Side-chain replacements in a nanobody against nitrosocyanin

This site on bacterial nitrosocyanin posed a problem of mixed chemistry. Its strands and loops set prolines, leucine and valine beside amide, hydroxyl and charged groups, so a binder had to cover nonpolar surface without leaving buried polar groups unpaired.

The target sequence was: MRRLVTMLPVALSLIATSIPSASAAEPAAMTVTMVNVEYEGTKMWLPGTITVPKGAKVTVKLVNNVPSEPAQHGFAIPAYNVQEVVNRGEPKTVEFTADKAGVFPISCQLHPAHVAGQLVVVP

The starting nanobody was: EVQLLESGGGEVQPGGSLRLSCAASGFTISDYVMSWYRQAPGKQREWVSTILRDGRIFYAESVKGRFTISRDNAKNTLYLQMSSLRAEDTAVYYCAKFGWKYDDDENSGGFYWGQGTLVTVKP

Backbone model:
Amino acid sequence: MRRLVTMLPVALSLIATSIPSASAAEPAAMTVTMVNVEYEGTKMWLPGTITVPKGAKVTVKLVNNVPSEPAQHGFAIPAYNVQEVVNRGEPKTVEFTADKAGVFPISCQLHPAHVAGQLVVVP
Amino acid sequence: EVQLLESGGGEVQPGGSLRLSCAASGFTISDYVMSWYRQAPGKQREWVSTILRDGRIFYAESVKGRFTISRDNAKNTLYLQMSSLRAEDTAVYYCAKFGWKYDDDENSGGFYWGQGTLVTVKP
């Protein structure tokens, strides 16, 4: 006696789940406070080096605490066409996108004796 | 070659006026931060005034309201209109270009100077 087992075909439904493509990451957003100071007659922006990833949207808050005259000091990143003048006690903000990797000077465009800093943009 | 040629200096009485000129060649002045400096006998060179690339203007407190910086882009010439002159304004006046371009002098952080023009205000 053979039992006729009707095997119903189990249709293996290949559910094609579309894996969502990874969305483009939001660019890093960074805020840095830099303070212009005077130590033994030497003027500088502190911190002297800021490091950001390539593509970051960078906001720099600028505070000028130099007590001596003149009361105005510059903040310039020539490679990024960033330029500002900051009066003592009158904070300012600059914004830029760090779209070029490298090491770039941070300068005072008003006074040649001001110690330079640097922007580091990491690939 | 970058050249800056100052002119218009001379001898004046207190309360008098002069206009200084700085003829620039080898670059376009509107592409750079341009400044006036002065050096009195036996003193350090001091900042007088700056015009930024975007046209914003800044003055040292000692000259504010008496001196006016301007530029004529068609003549590639920087000016300093001086009025209400005082004995303490006696100095050699220098035109200066802030070195800006990444591929040229960005590492100097430097200023390019003209030869200067003498202003003498009688006591």

All structures and outcomes were computed predictions, and none was tested experimentally. Residues were numbered sequentially along each chain, not by an antibody scheme. Each candidate was made from the reference, the best design up to that point.

The first candidate carried Asp54Lys in CDR2 with Phe98Met and Phe111Met in CDR3, and predicted binding worsened sharply. In the reference, Phe98 lay against target Pro78, Ser107 and Gln109, Phe111 covered the target loop from Gln109 to Pro112, and Asp54 only grazed target Gln83. The candidate could not be placed reliably. Flexible methionines may have been poor substitutes for flat rings, though the charge reversal was not tested separately.

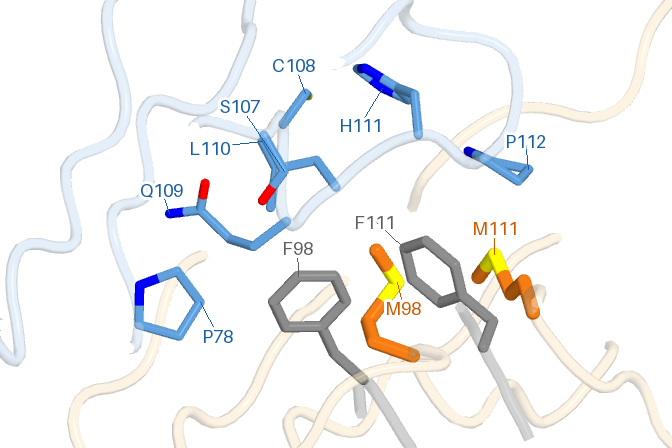
Phe98Met and Phe111Met, with old side chains gray and new ones orange, beside target Pro78 and Ser107 to Pro112 in blue. Only one of the repeated predictions is pictured each time, with dashes for its possible hydrogen bonds; the text follows the consensus of the predictions, so the two can differ.

Leu52Lys, Tyr59Asn and Phe111Ile together were predicted to be highly detrimental to binding. In CDR2, Leu52 had rested on target Gln83 and Val85, and the backbone of Tyr59 had hydrogen-bonded to target Gln72. No dependable complex emerged. A charge beside valine and the loss of the binder's ring at 111 were both plausible costs.

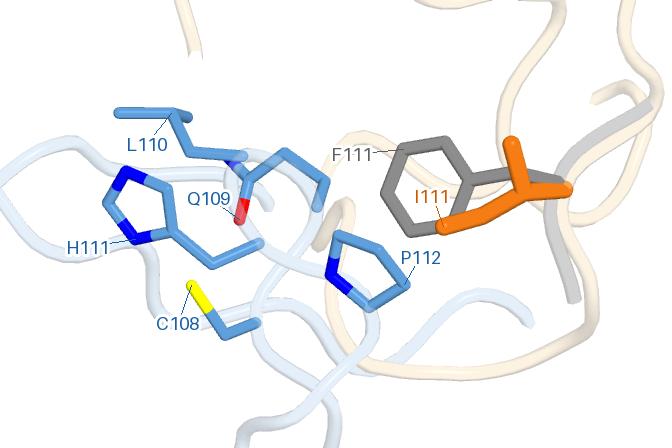
Phe111Ile, laid onto the reference pose, beside target Cys108 to Pro112.

With Arg53Asn and Arg56Thr swapped into CDR2, the nanobody ended up a much weaker predicted binder. Arg53 had hydrogen-bonded to target Asn81. Arg56 had bonded to the backbone of target Gln83 and formed a salt bridge with Glu84, despite the nearby positive charge of target Lys92. Threonine could not replace that bridge, a possible explanation, although the new pose was uncertain.

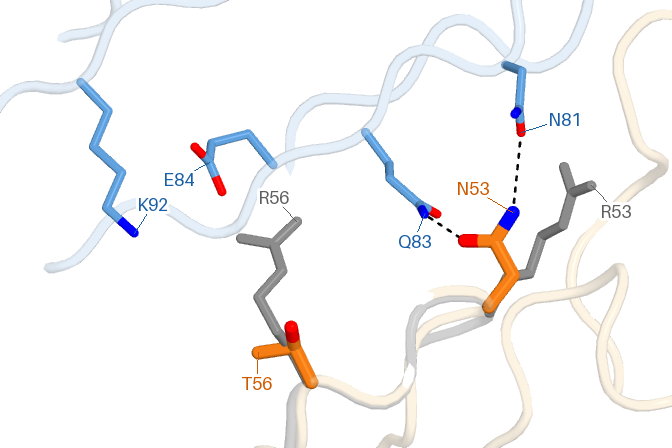
Arg53Asn and Arg56Thr near target Asn81, Gln83, Glu84 and Lys92.

Between the reference and the candidate with Arg53Asn and Phe98Tyr, the better predicted binder was the candidate, by far. Tyr98 kept the ring against target Pro78 and Gln109 and added a hydrogen bond to Ser107, while binder Asn53 bonded to target Gln83 in place of Asn81. Tyrosine seemed suited to a nonpolar patch with a hydroxyl at its edge, but the credit could not be divided. Both replacements entered the new reference.

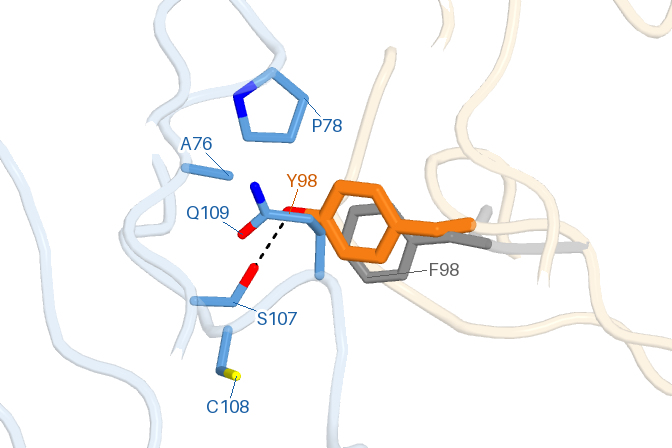
Phe98Tyr beside target Ala76, Pro78, Ser107 and Gln109.

With Tyr98Val, Glu106Asp and Phe111Asp, all in CDR3, predicted affinity sank below that of the reference. Val98 touched target Gln109 and Pro112 but lost Pro78 and the Ser107 bond. Asp111 retained only Pro112 of the target loop, suggesting that a small charged group covered it poorly. Binder position 106 made no lasting contact in either form.

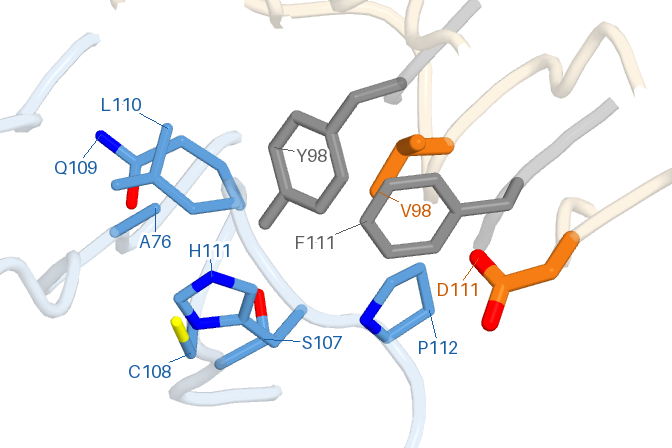
Tyr98Val and Phe111Asp beside target Ala76 and Ser107 to Pro112.

After Asn53Arg, Tyr98Phe and Gly109Asp, the nanobody was expected to bind far more loosely. Arg53 regained target Asn81 and still engaged Gln83, but Phe98 lacked the hydroxyl for target Ser107 and lost Pro78. The new Asp109 in CDR3 brushed target Pro112, and binder Phe111 slipped off target Leu110. This fitted the undoing of the earlier gain, although the aspartate may have contributed.

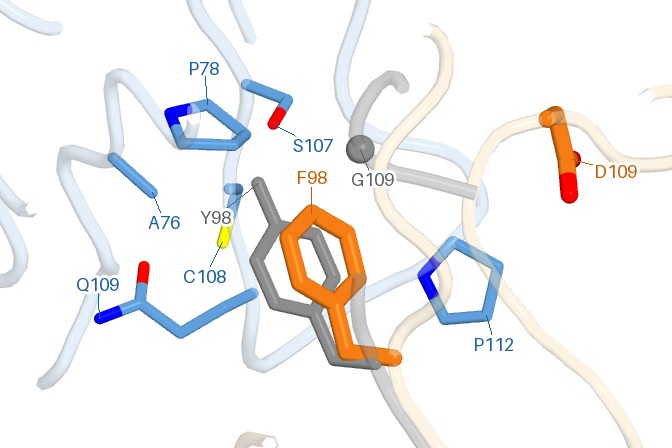
Tyr98Phe and Gly109Asp near target Pro78, Ser107, Gln109 and Pro112.

The next candidate combined Asn53Arg, Tyr98Gly and Ser108Gly, and computed binding worsened greatly. Binder Ser108 had made no stable contact, whereas glycine at 98 removed the entire side chain that had met target Pro78, Ser107 and Gln109. That loss seemed the likeliest cause, though there was no trustworthy pose to inspect.

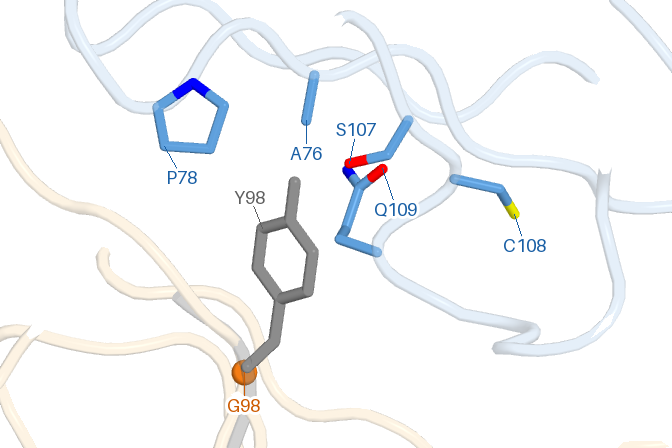
Tyr98Gly, laid onto the reference pose, near target Pro78, Ser107 and Gln109.

Ser35Asp in CDR1 with Arg56Leu was predicted to be strongly detrimental. Ser35 had no consistent target partner, while Arg56 had paired with target Glu84. The candidate found no convincing placement. Leucine could not form the salt bridge, and a carboxylate at 35 may have carried its own cost.

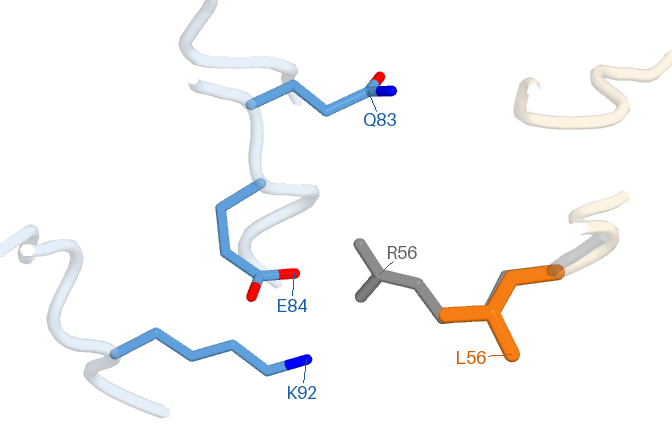
Arg56Leu, laid onto the reference pose, near target Gln83, Glu84 and Lys92.

Swapping in Asn53Gln, Phe58Gln and Asn107Val gave a much weaker modelled binder. Asn53 had bonded to target Gln83, Phe58 in CDR2 had covered target Val85, and Asn107 in CDR3 had skimmed target Pro78. Trading a ring for a polar amide beside valine may have hurt, but the new arrangement was too uncertain to assign blame.

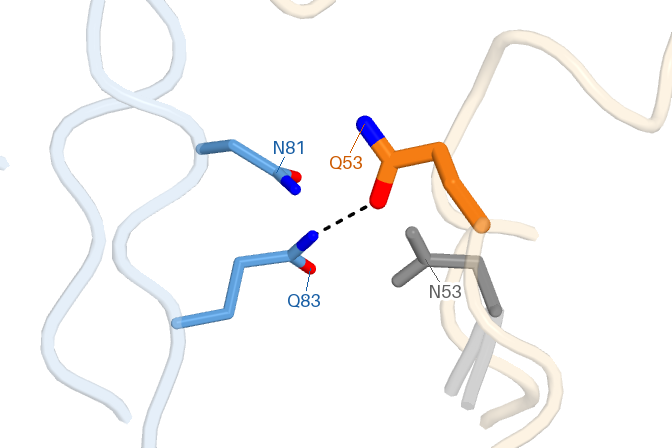
Asn53Gln beside target Asn81 and Gln83.

Of the reference and the candidate with Asn53Lys, Tyr59Asn and Phe111Thr, the reference was predicted to bind far better. The original residues had met target Gln83, Gln72 and the Gln109 to Pro112 loop, respectively. The new contacts could not be established, but threonine was probably too small to span that loop as phenylalanine had.

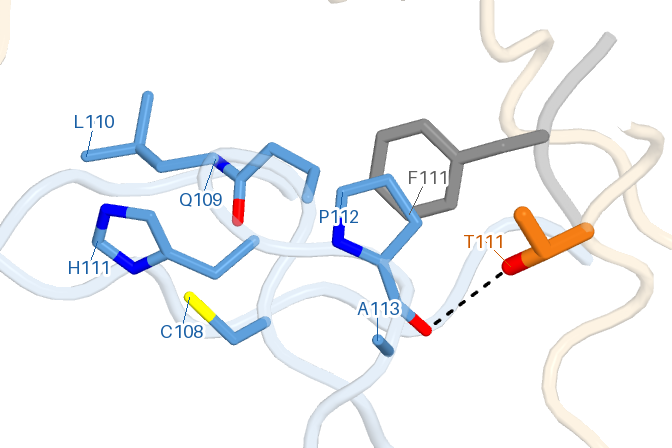
Phe111Thr beside target Cys108 to Ala113.

With Leu52His and Phe58Leu, computed affinity fell below that of the reference. His52 exchanged contact with target Gln83 for a hydrogen bond to Gln109, Leu58 kept target Val85 and added Leu110, and binder Tyr102 reached target Ala79 and Lys100. However, binder Trp47 and Tyr59 both lost target Gln72, and binder Asn53 lost its bond to Gln83. The interface appeared to have shifted, giving up more than it gained.

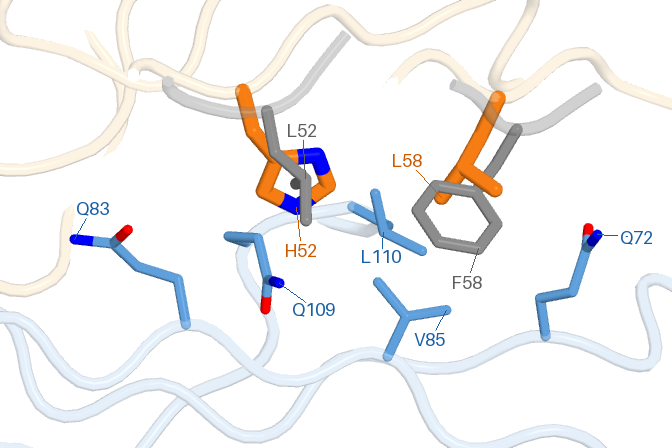
Leu52His and Phe58Leu among target Gln72, Gln83, Val85, Gln109 and Leu110.

After Met34Thr in CDR1 and Tyr102Gly and Ser108Gly in CDR3, the nanobody was expected to bind more tightly. None of these positions had held the target steadily in the reference, and afterwards only Gly108 grazed it, at Pro78 and Pro105. The gains lay elsewhere: binder Trp100 met target Asn81, binder Lys101 met target Ala79, and binder Asn107 met target Phe104. The glycines may have let CDR3 settle closer, though no replacement was isolated. All three were carried forward.

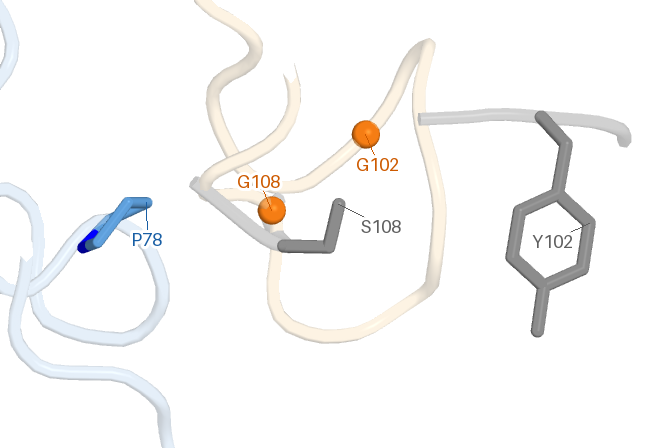
Tyr102Gly and Ser108Gly near target Pro78, with the old binder laid onto the new pose.

Asn53Gln, Tyr59Trp and Gly99Asn came next, and predicted binding improved. Gln53 preserved the hydrogen bond to target Gln83 with a longer amide side chain. Trp59 only brushed target Gln72, losing the backbone bond, and Asn99 in CDR3 touched target Pro78 as lightly as glycine had. These contacts did not explain the gain. The candidate became the reference.

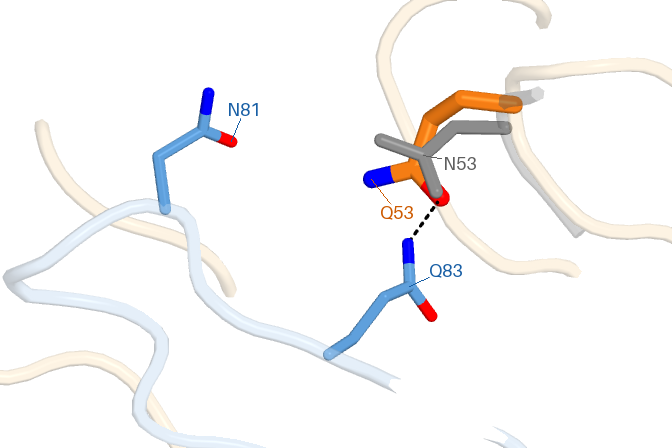
Asn53Gln beside target Asn81 and Gln83.

Val33Gln, Arg56His and Tyr98Phe were predicted to be severely detrimental. Val33 in CDR1 had leaned on target Gln109, Arg56 had paired with target Glu84, and Tyr98 had bonded to target Ser107 while covering Ala76, Pro78 and Gln109. No reliable binding mode was found. A mostly neutral histidine and a ring without its hydroxyl plausibly forfeited those polar interactions.

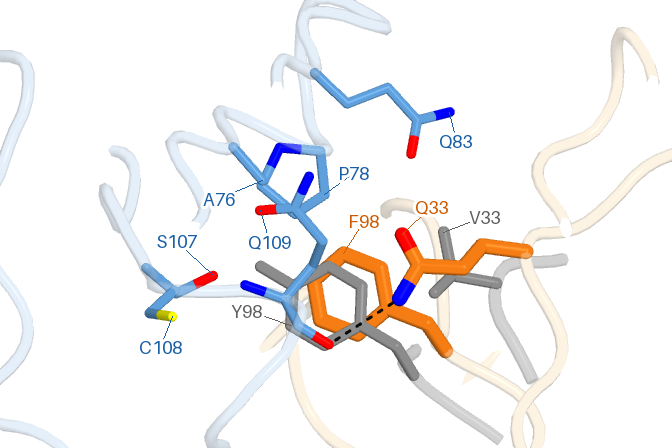
Tyr98Phe and Val33Gln near target Ala76, Pro78, Gln83, Ser107 and Gln109.

With Tyr98His and Trp100Thr swapped in, the nanobody ended up a far weaker predicted binder. Trp100 had spread across target Ala76, Pro78, Asn81 and Gln83 and hydrogen-bonded to Asn81, adjoining the patch under binder Tyr98. Shrinking both CDR3 residues probably uncovered much of this surface, although the resulting pose was unresolved.

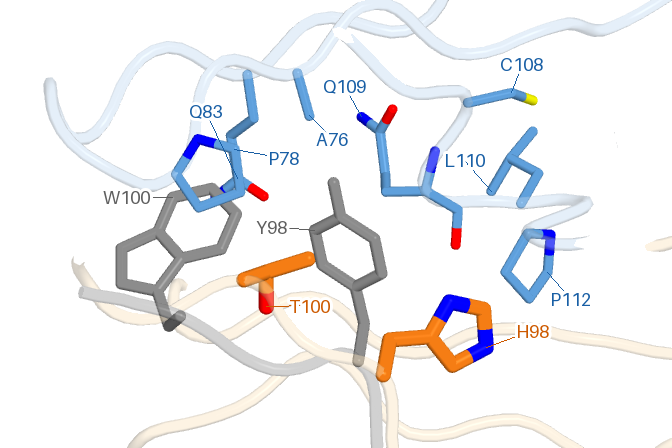
Tyr98His and Trp100Thr near target Ala76, Pro78, Gln83 and Gln109.

The best design overall carried Met34Thr, Arg53Gln, Tyr59Trp, Phe98Tyr, Gly99Asn, Tyr102Gly and Ser108Gly. It was predicted to bind far better than the starting nanobody, and its interface was modelled with confidence.

Its sequence was: EVQLLESGGGEVQPGGSLRLSCAASGFTISDYVTSWYRQAPGKQREWVSTILQDGRIFWAESVKGRFTISRDNAKNTLYLQMSSLRAEDTAVYYCAKYNWKGDDDENGGGFYWGQGTLVTVKP

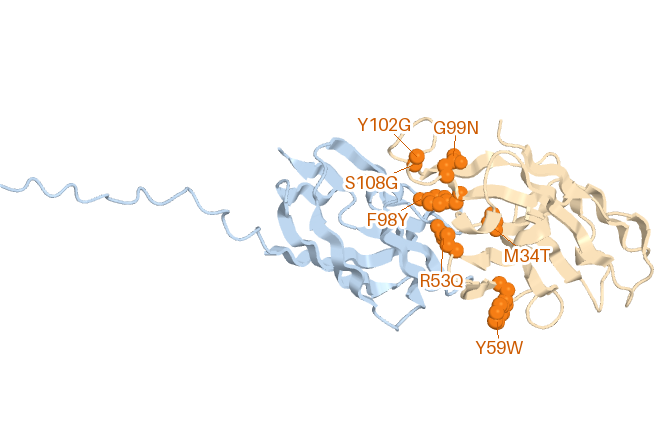
The final complex, with the target pale blue, the binder pale orange and side chains that differ from the start as orange spheres.

The predictions favored broad aromatic side chains in CDR3: Tyr98 over target Pro78 and Gln109 with its hydroxyl at Ser107, Trp100 across target Ala76 and Asn81, and Phe111 against target Gln109, His111 and Pro112. In CDR2 they favored an amide at 53 facing target Gln83, Arg56 opposite target Glu84, and nonpolar Leu52 and Phe58 around target Val85. The framework residues Tyr37, Trp47 and Trp113 also held the target's Leu110 to Pro112 stretch, but were never varied.

Candidates fared worse when they removed the ring at binder position 111, replaced Arg56, or moved away from Tyr98, while glycines at the lightly engaged CDR3 positions 102 and 108 accompanied a gain. Because every candidate combined replacements, these preferences remained inferences. Together they pointed to keeping rings on the target's nonpolar patches and giving the neighbouring polar groups a matching partner.